Reshaping a minibinder against a Psychromicrobium MerR regulator

The starting design is a 63-residue minibinder that lays its first helix and the following loop across a DNA-binding MerR transcriptional regulator from Psychromicrobium.

The target sequence is: MSTGIQPNSAAAAGPRTLSISDVSATTGLSQDTLRWYEREGMFPQIARGGDRRRKYDETDLARIMMLVKLRRTGMSVHDMQRFVQLLAGGRETHQERMTLLLEHRIKVLAQLKQVQDDLETVDLKISHYETLIALDQDCLDPTESKES

The starting binder is: DEELHEIYFDVMEEFLERGLGSADDYDSAENNARILAFAERILRRRYPPATAAAAMAEIRRRR

The binder's Y8, F9, M12 and L16 gather around the target's W36, flanked by acidic residues that reach the target's R71, S30 and T33. All structures here are computed, as is every verdict on whether binding rises, falls or holds. Each step mutates the binder and is compared with the parent, the best design so far.

Would E13R+E17R+S22A outcompete the starting design? Binder E13 bonds to target Y37 and R71, E17 hydrogen-bonds to target S30 and T33, and S22 grazes target D32. No, it is predicted to lose badly, and no reliable pose emerges. Reversing the charges plausibly repels R71 and disrupts the hydrogen bonds.

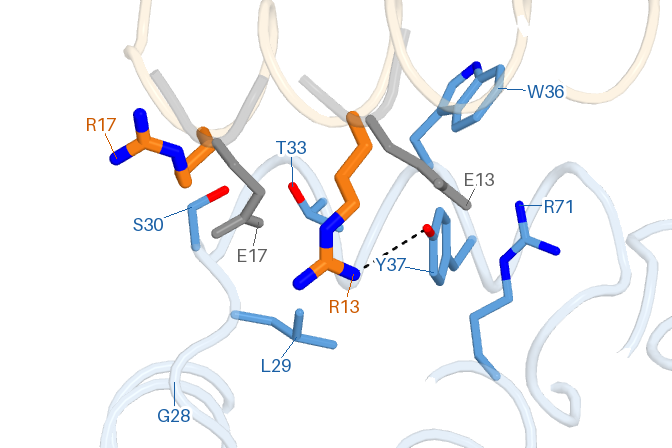
E13R and E17R near target S30, T33, Y37 and R71, with old side chains gray, new ones orange and target residues blue. Each close-up shows one of several predicted models, with close polar atoms joined by dashes; the text counts only contacts that most of the models share.

Does binding survive E6Q+E13A intact? Both glutamates form salt bridges with target R71, and E6 also touches target S76 and V77. No, predicted binding weakens. Q6 keeps a hydrogen bond to the V77 backbone, but both bridges go, and A13 can only rest against Y37. These polar losses together are the likely cost.

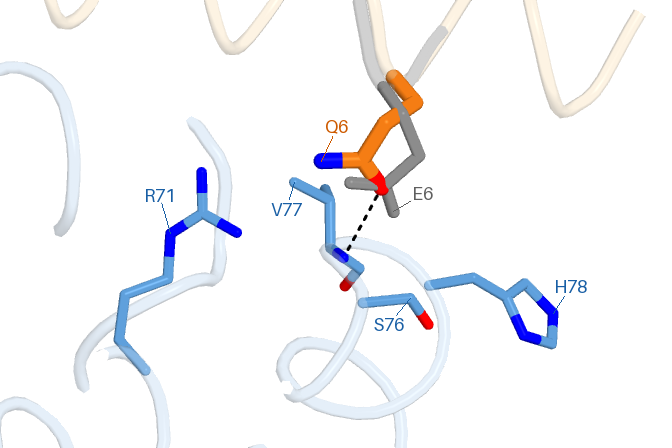
E6Q beside target R71, S76, V77 and H78.

What is the outcome of E6D+L16F? E6 bridges to target R71, while L16 lies against target D32 and W36. A predicted improvement, and this becomes the parent. F16 adds contact with T33 and a backbone hydrogen bond to S30. D6 still holds S76 and V77, although positions 6 and 13 lose their R71 bridges. The broader ring may fill the surface better, but its effect is not isolated.

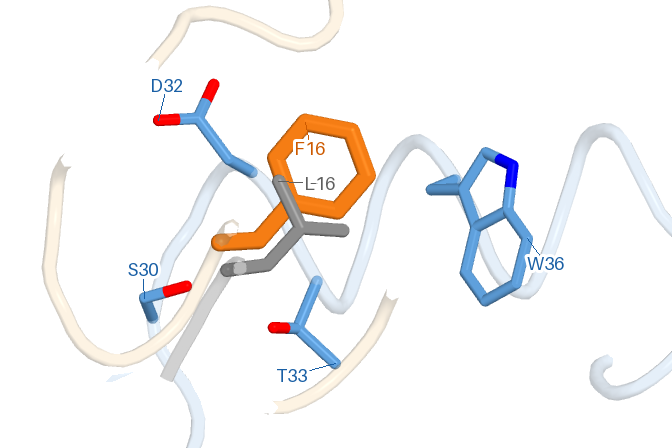
L16F among target S30, D32, T33 and W36.

Does F9M+M12V+S22H outperform the parent? F9 nestles among target W36, E40, M42 and V77, M12 touches W36, and S22 brushes D32. No, it is expected to underperform. M9 and V12 keep those partners and H22 gains a hydrogen bond to D32, so the contacts offer no clear explanation.

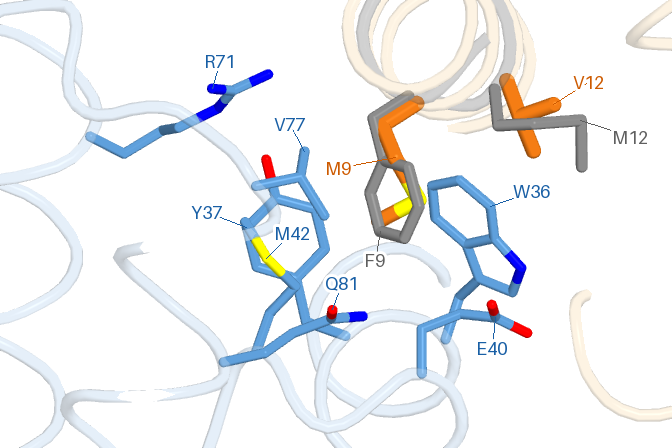
F9M and M12V near target W36, Y37, E40, M42 and V77.

Does H5T+G21Y+Y26G increase binding, decrease it or leave it unchanged? H5 touches target V77, G21 skims D32, and Y26 now hydrogen-bonds to W36 and leans on R39. Modelled binding decreases sharply. T5 keeps V77 and Y21 meets D32, but G26 holds nothing, and binder A23 loses its grip on D32. Moving a glycine plausibly reshapes the loop.

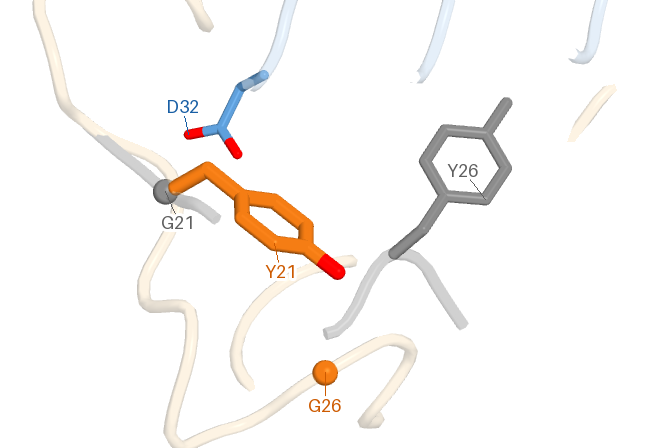
Y26G and G21Y near target D32, with the old binder laid onto the new pose.

Would E2Y+E17L+D27V beat the parent? E2 sits near the like-charged target D79, E17 bonds to S30 and T33, and D27 pairs with target R39. No, it is predicted to fall far behind, without a dependable pose. Leucine cannot make side-chain hydrogen bonds, which makes position 17 a suspect, though the lost R39 pairing could contribute.

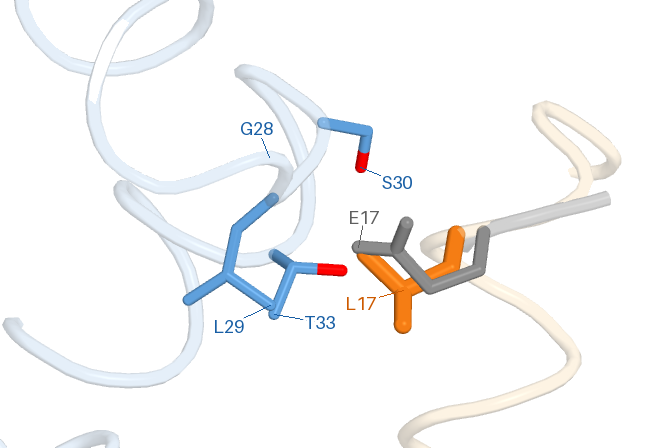
E17L near target L29, S30 and T33, with the variant laid onto the earlier design's pose.

Is binding preserved with E13Q+Y26E+E58Y? E13 hydrogen-bonds to target Y37, Y26 engages W36 and R39, and E58, in the third helix, has no lasting target contact. Yes, and it is predicted to improve, so all three carry forward. Q13 keeps the Y37 bond and packs against T33 and Y37. E26 retains the W36 bond and forms a salt bridge with R39, despite nearby target E40. Y58 stays off the target, so the other two are likelier contributors.

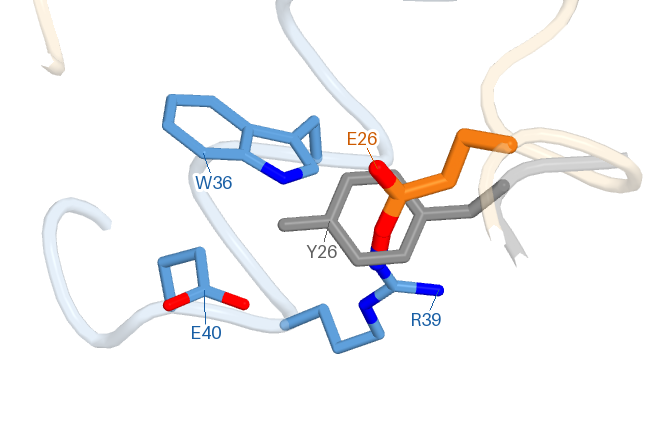
Y26E beside target W36, R39 and E40.

What comes of E17L+A23V? E17 bonds to target S30 and T33, while A23 touches D32 and W36 and binds D32 through its backbone. A predicted reduction. V23 keeps those contacts and adds target R35, but L17 only grazes S30. Suspicion again falls on the missing hydrogen bonds.

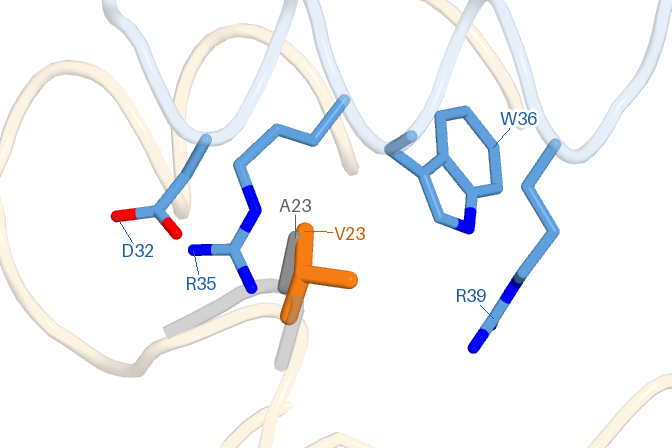
A23V among target D32, R35, W36 and R39.

Does F16Y+A23G do better than the parent? Both F16 and A23 rest on target D32 and W36. No, it does worse in the prediction. Y16 keeps both partners and touches T33, whereas G23 nearly lets go of D32. Removing the methyl group may cost packing and loosen the loop.

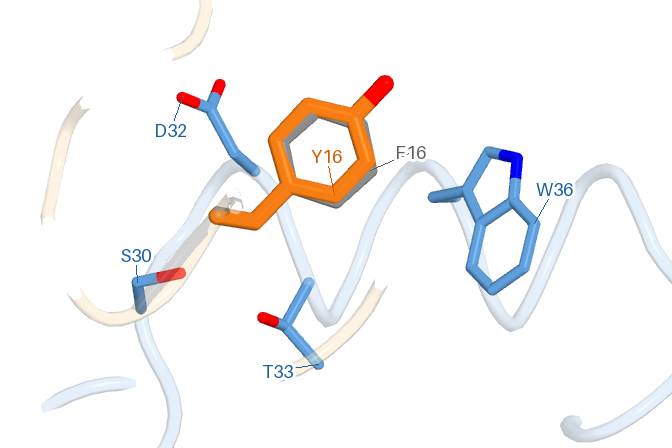
F16Y beside target S30, D32, T33 and W36.

Which way does H5E+E17D move binding? H5 touches target V77, and E17 packs against L29 and S30 while bonding to S30 and T33. Computed binding increases, giving a new parent. E5 still touches V77, and D17 keeps the hydrogen bonds without the packing. Binder D6 gains a salt bridge and a backbone bond to R71, and F16 regains its backbone bond to S30. The shorter acid may let the helix seat better, though E5 could share the credit.

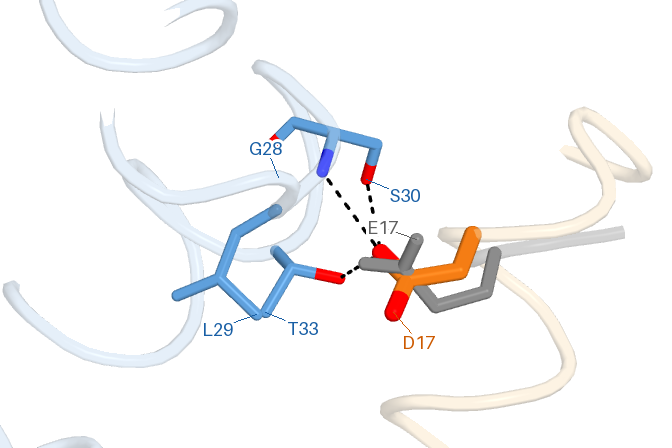
E17D near target L29, S30 and T33.

Would E5D+M12Q+D25I win against this parent? E5 lies on target V77, M12 on W36, and D25 has no persistent partner. No, it is expected to lose. D5 scarcely reaches V77, Q12 puts a polar amide against W36, and I25 finds no partner either. Poorer nonpolar packing is a plausible reason.

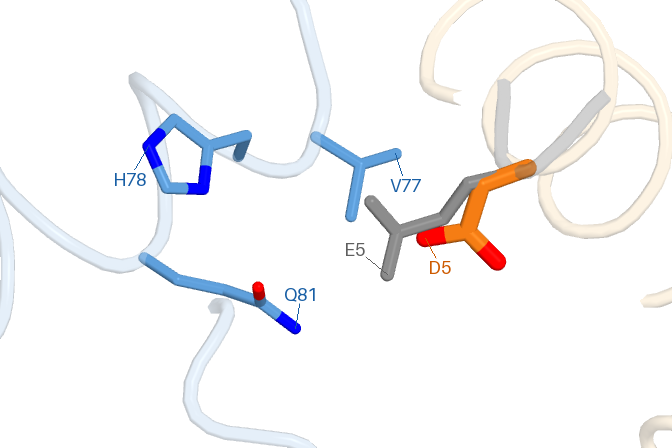
E5D near target V77, H78 and Q81.

Does binding hold through D6W+F16N? D6 engages target R71, S76 and V77, and F16 covers D32, T33 and W36. No, predicted binding weakens greatly. W6 merely leans on R71, and N16 bonds to T33 but leaves W36. Binder D10 also loses R71, and A23 loses D32. Both ends of the interface seem to loosen.

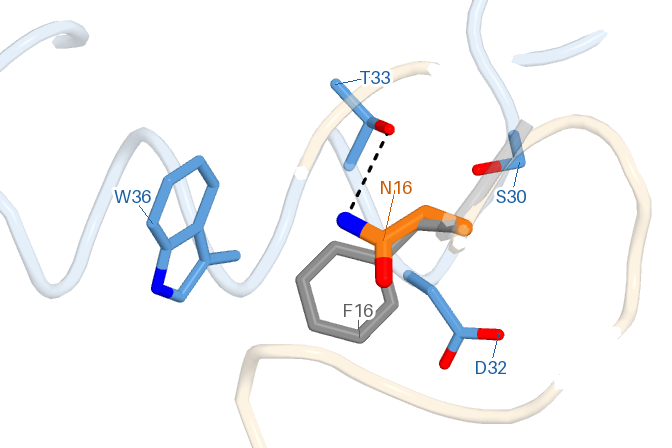
F16N among target S30, D32, T33 and W36.

What results from F16Y+D27W? F16 rests on target D32, T33 and W36, and D27 bridges to R39. No meaningful shift is predicted, and the parent stays. Y16 reproduces the phenylalanine's contacts, while W27 has no lasting partner. Either ring seems acceptable, which points to A23G as the earlier liability, and the D27 bridge looks dispensable.

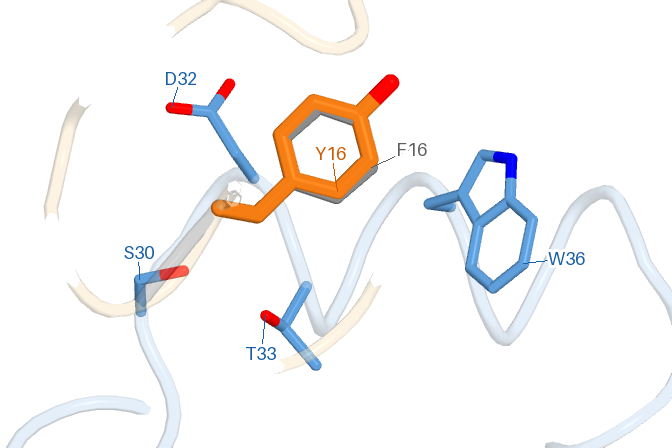
F16Y against target S30, D32, T33 and W36.

Does A23K+R62Q outperform the parent? A23 touches target W36 and bonds through its backbone to D32 and R39, while R62, in the third helix, pairs with E40. No, the model has it underperforming. Neither new residue keeps a stable target contact. Lysine may be too long for this snug spot, but the lost E40 bridge could matter too.

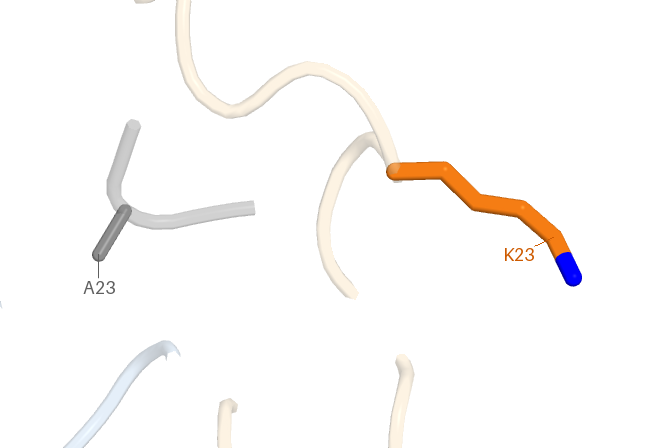
A23K, with the old binder laid onto the new pose and no target residue close enough to draw.

Is binding raised, lowered or unchanged by F9Q+Q13M+D27W? F9 sits among target W36, E40, M42 and V77, Q13 bonds to Y37, and D27 pairs with R39. It is predicted to be much lower. Q9 hydrogen-bonds to W36 and E40 but abandons M42, M13 loses the Y37 bond, and W27 just brushes R39. Since D27W was tolerated earlier, the likely trouble is a polar group in a largely nonpolar site, the missing Y37 bond, or both.

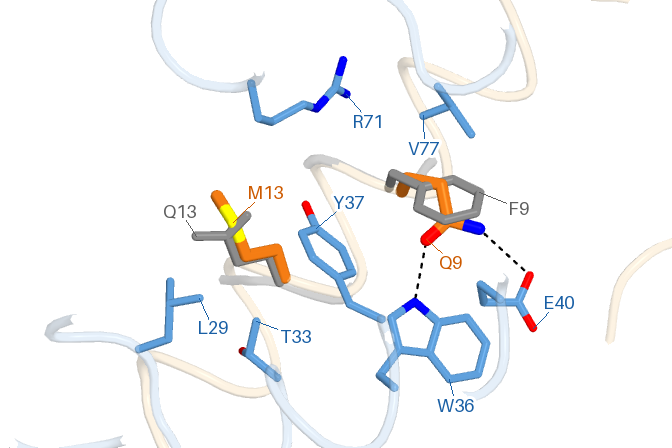
F9Q and Q13M near target T33, W36, Y37, E40 and V77.

Would D6N+D27E outcompete the parent? The two aspartates bridge to target R71 and R39, respectively. Plausibly not; they are predicted to be evenly matched, so the parent stays. Both bridges vanish, yet N6 keeps S76 and the backbone-mediated bonds with R71 and V77. Compact shape and hydrogen bonding seem to matter more than charge at position 6.

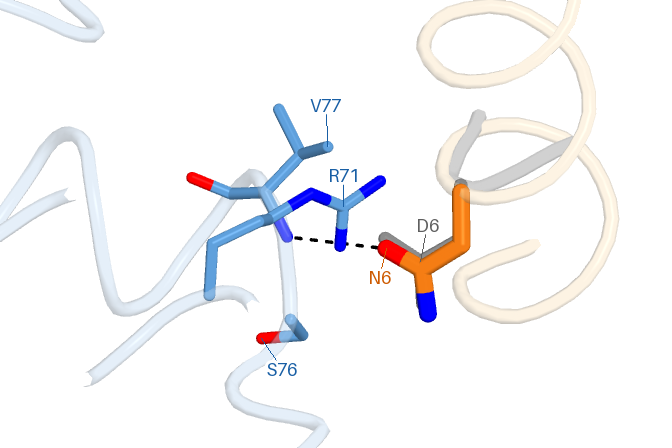
D6N beside target R71, S76 and V77.

The best design overall carries H5E+E6D+E13Q+L16F+E17D+Y26E+E58Y. It is predicted to bind far better than the start, with a confidently modelled interface.

Its sequence is: DEELEDIYFDVMQEFFDRGLGSADDEDSAENNARILAFAERILRRRYPPATAAAAMAYIRRRR

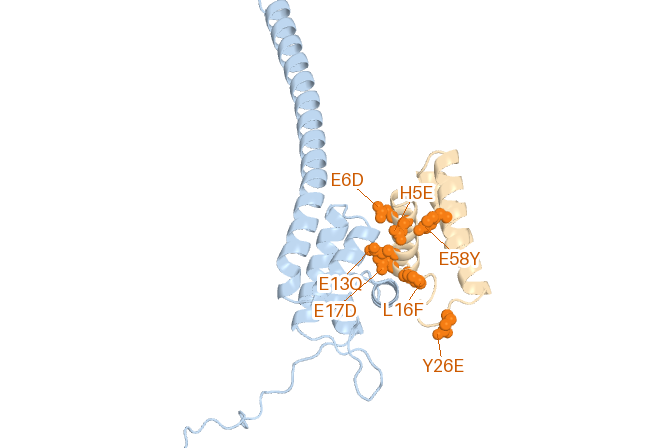
The final complex, with the target pale blue, the binder pale orange and side chains that differ from the start as orange spheres.

What does this target want from a binder? The predictions favor a nonpolar core around target W36, built from binder Y8, F9, M12 and phenylalanine or tyrosine at 16. They favor polar residues on either side: aspartate or asparagine at 6 for target R71, S76 and V77, D10 near R71, glutamine at 13 for Y37, and aspartate at 17 for S30 and T33. In the loop they favor alanine at 23, close against target D32, while the salt bridge from 27 appears optional.

With the caution that mutations always came in groups, the predictions argue against arginine at 13 or 17, nonpolar replacements at those positions, tryptophan at 6, polar amides at 9, 12 or 16, and glycine at 23 or 26.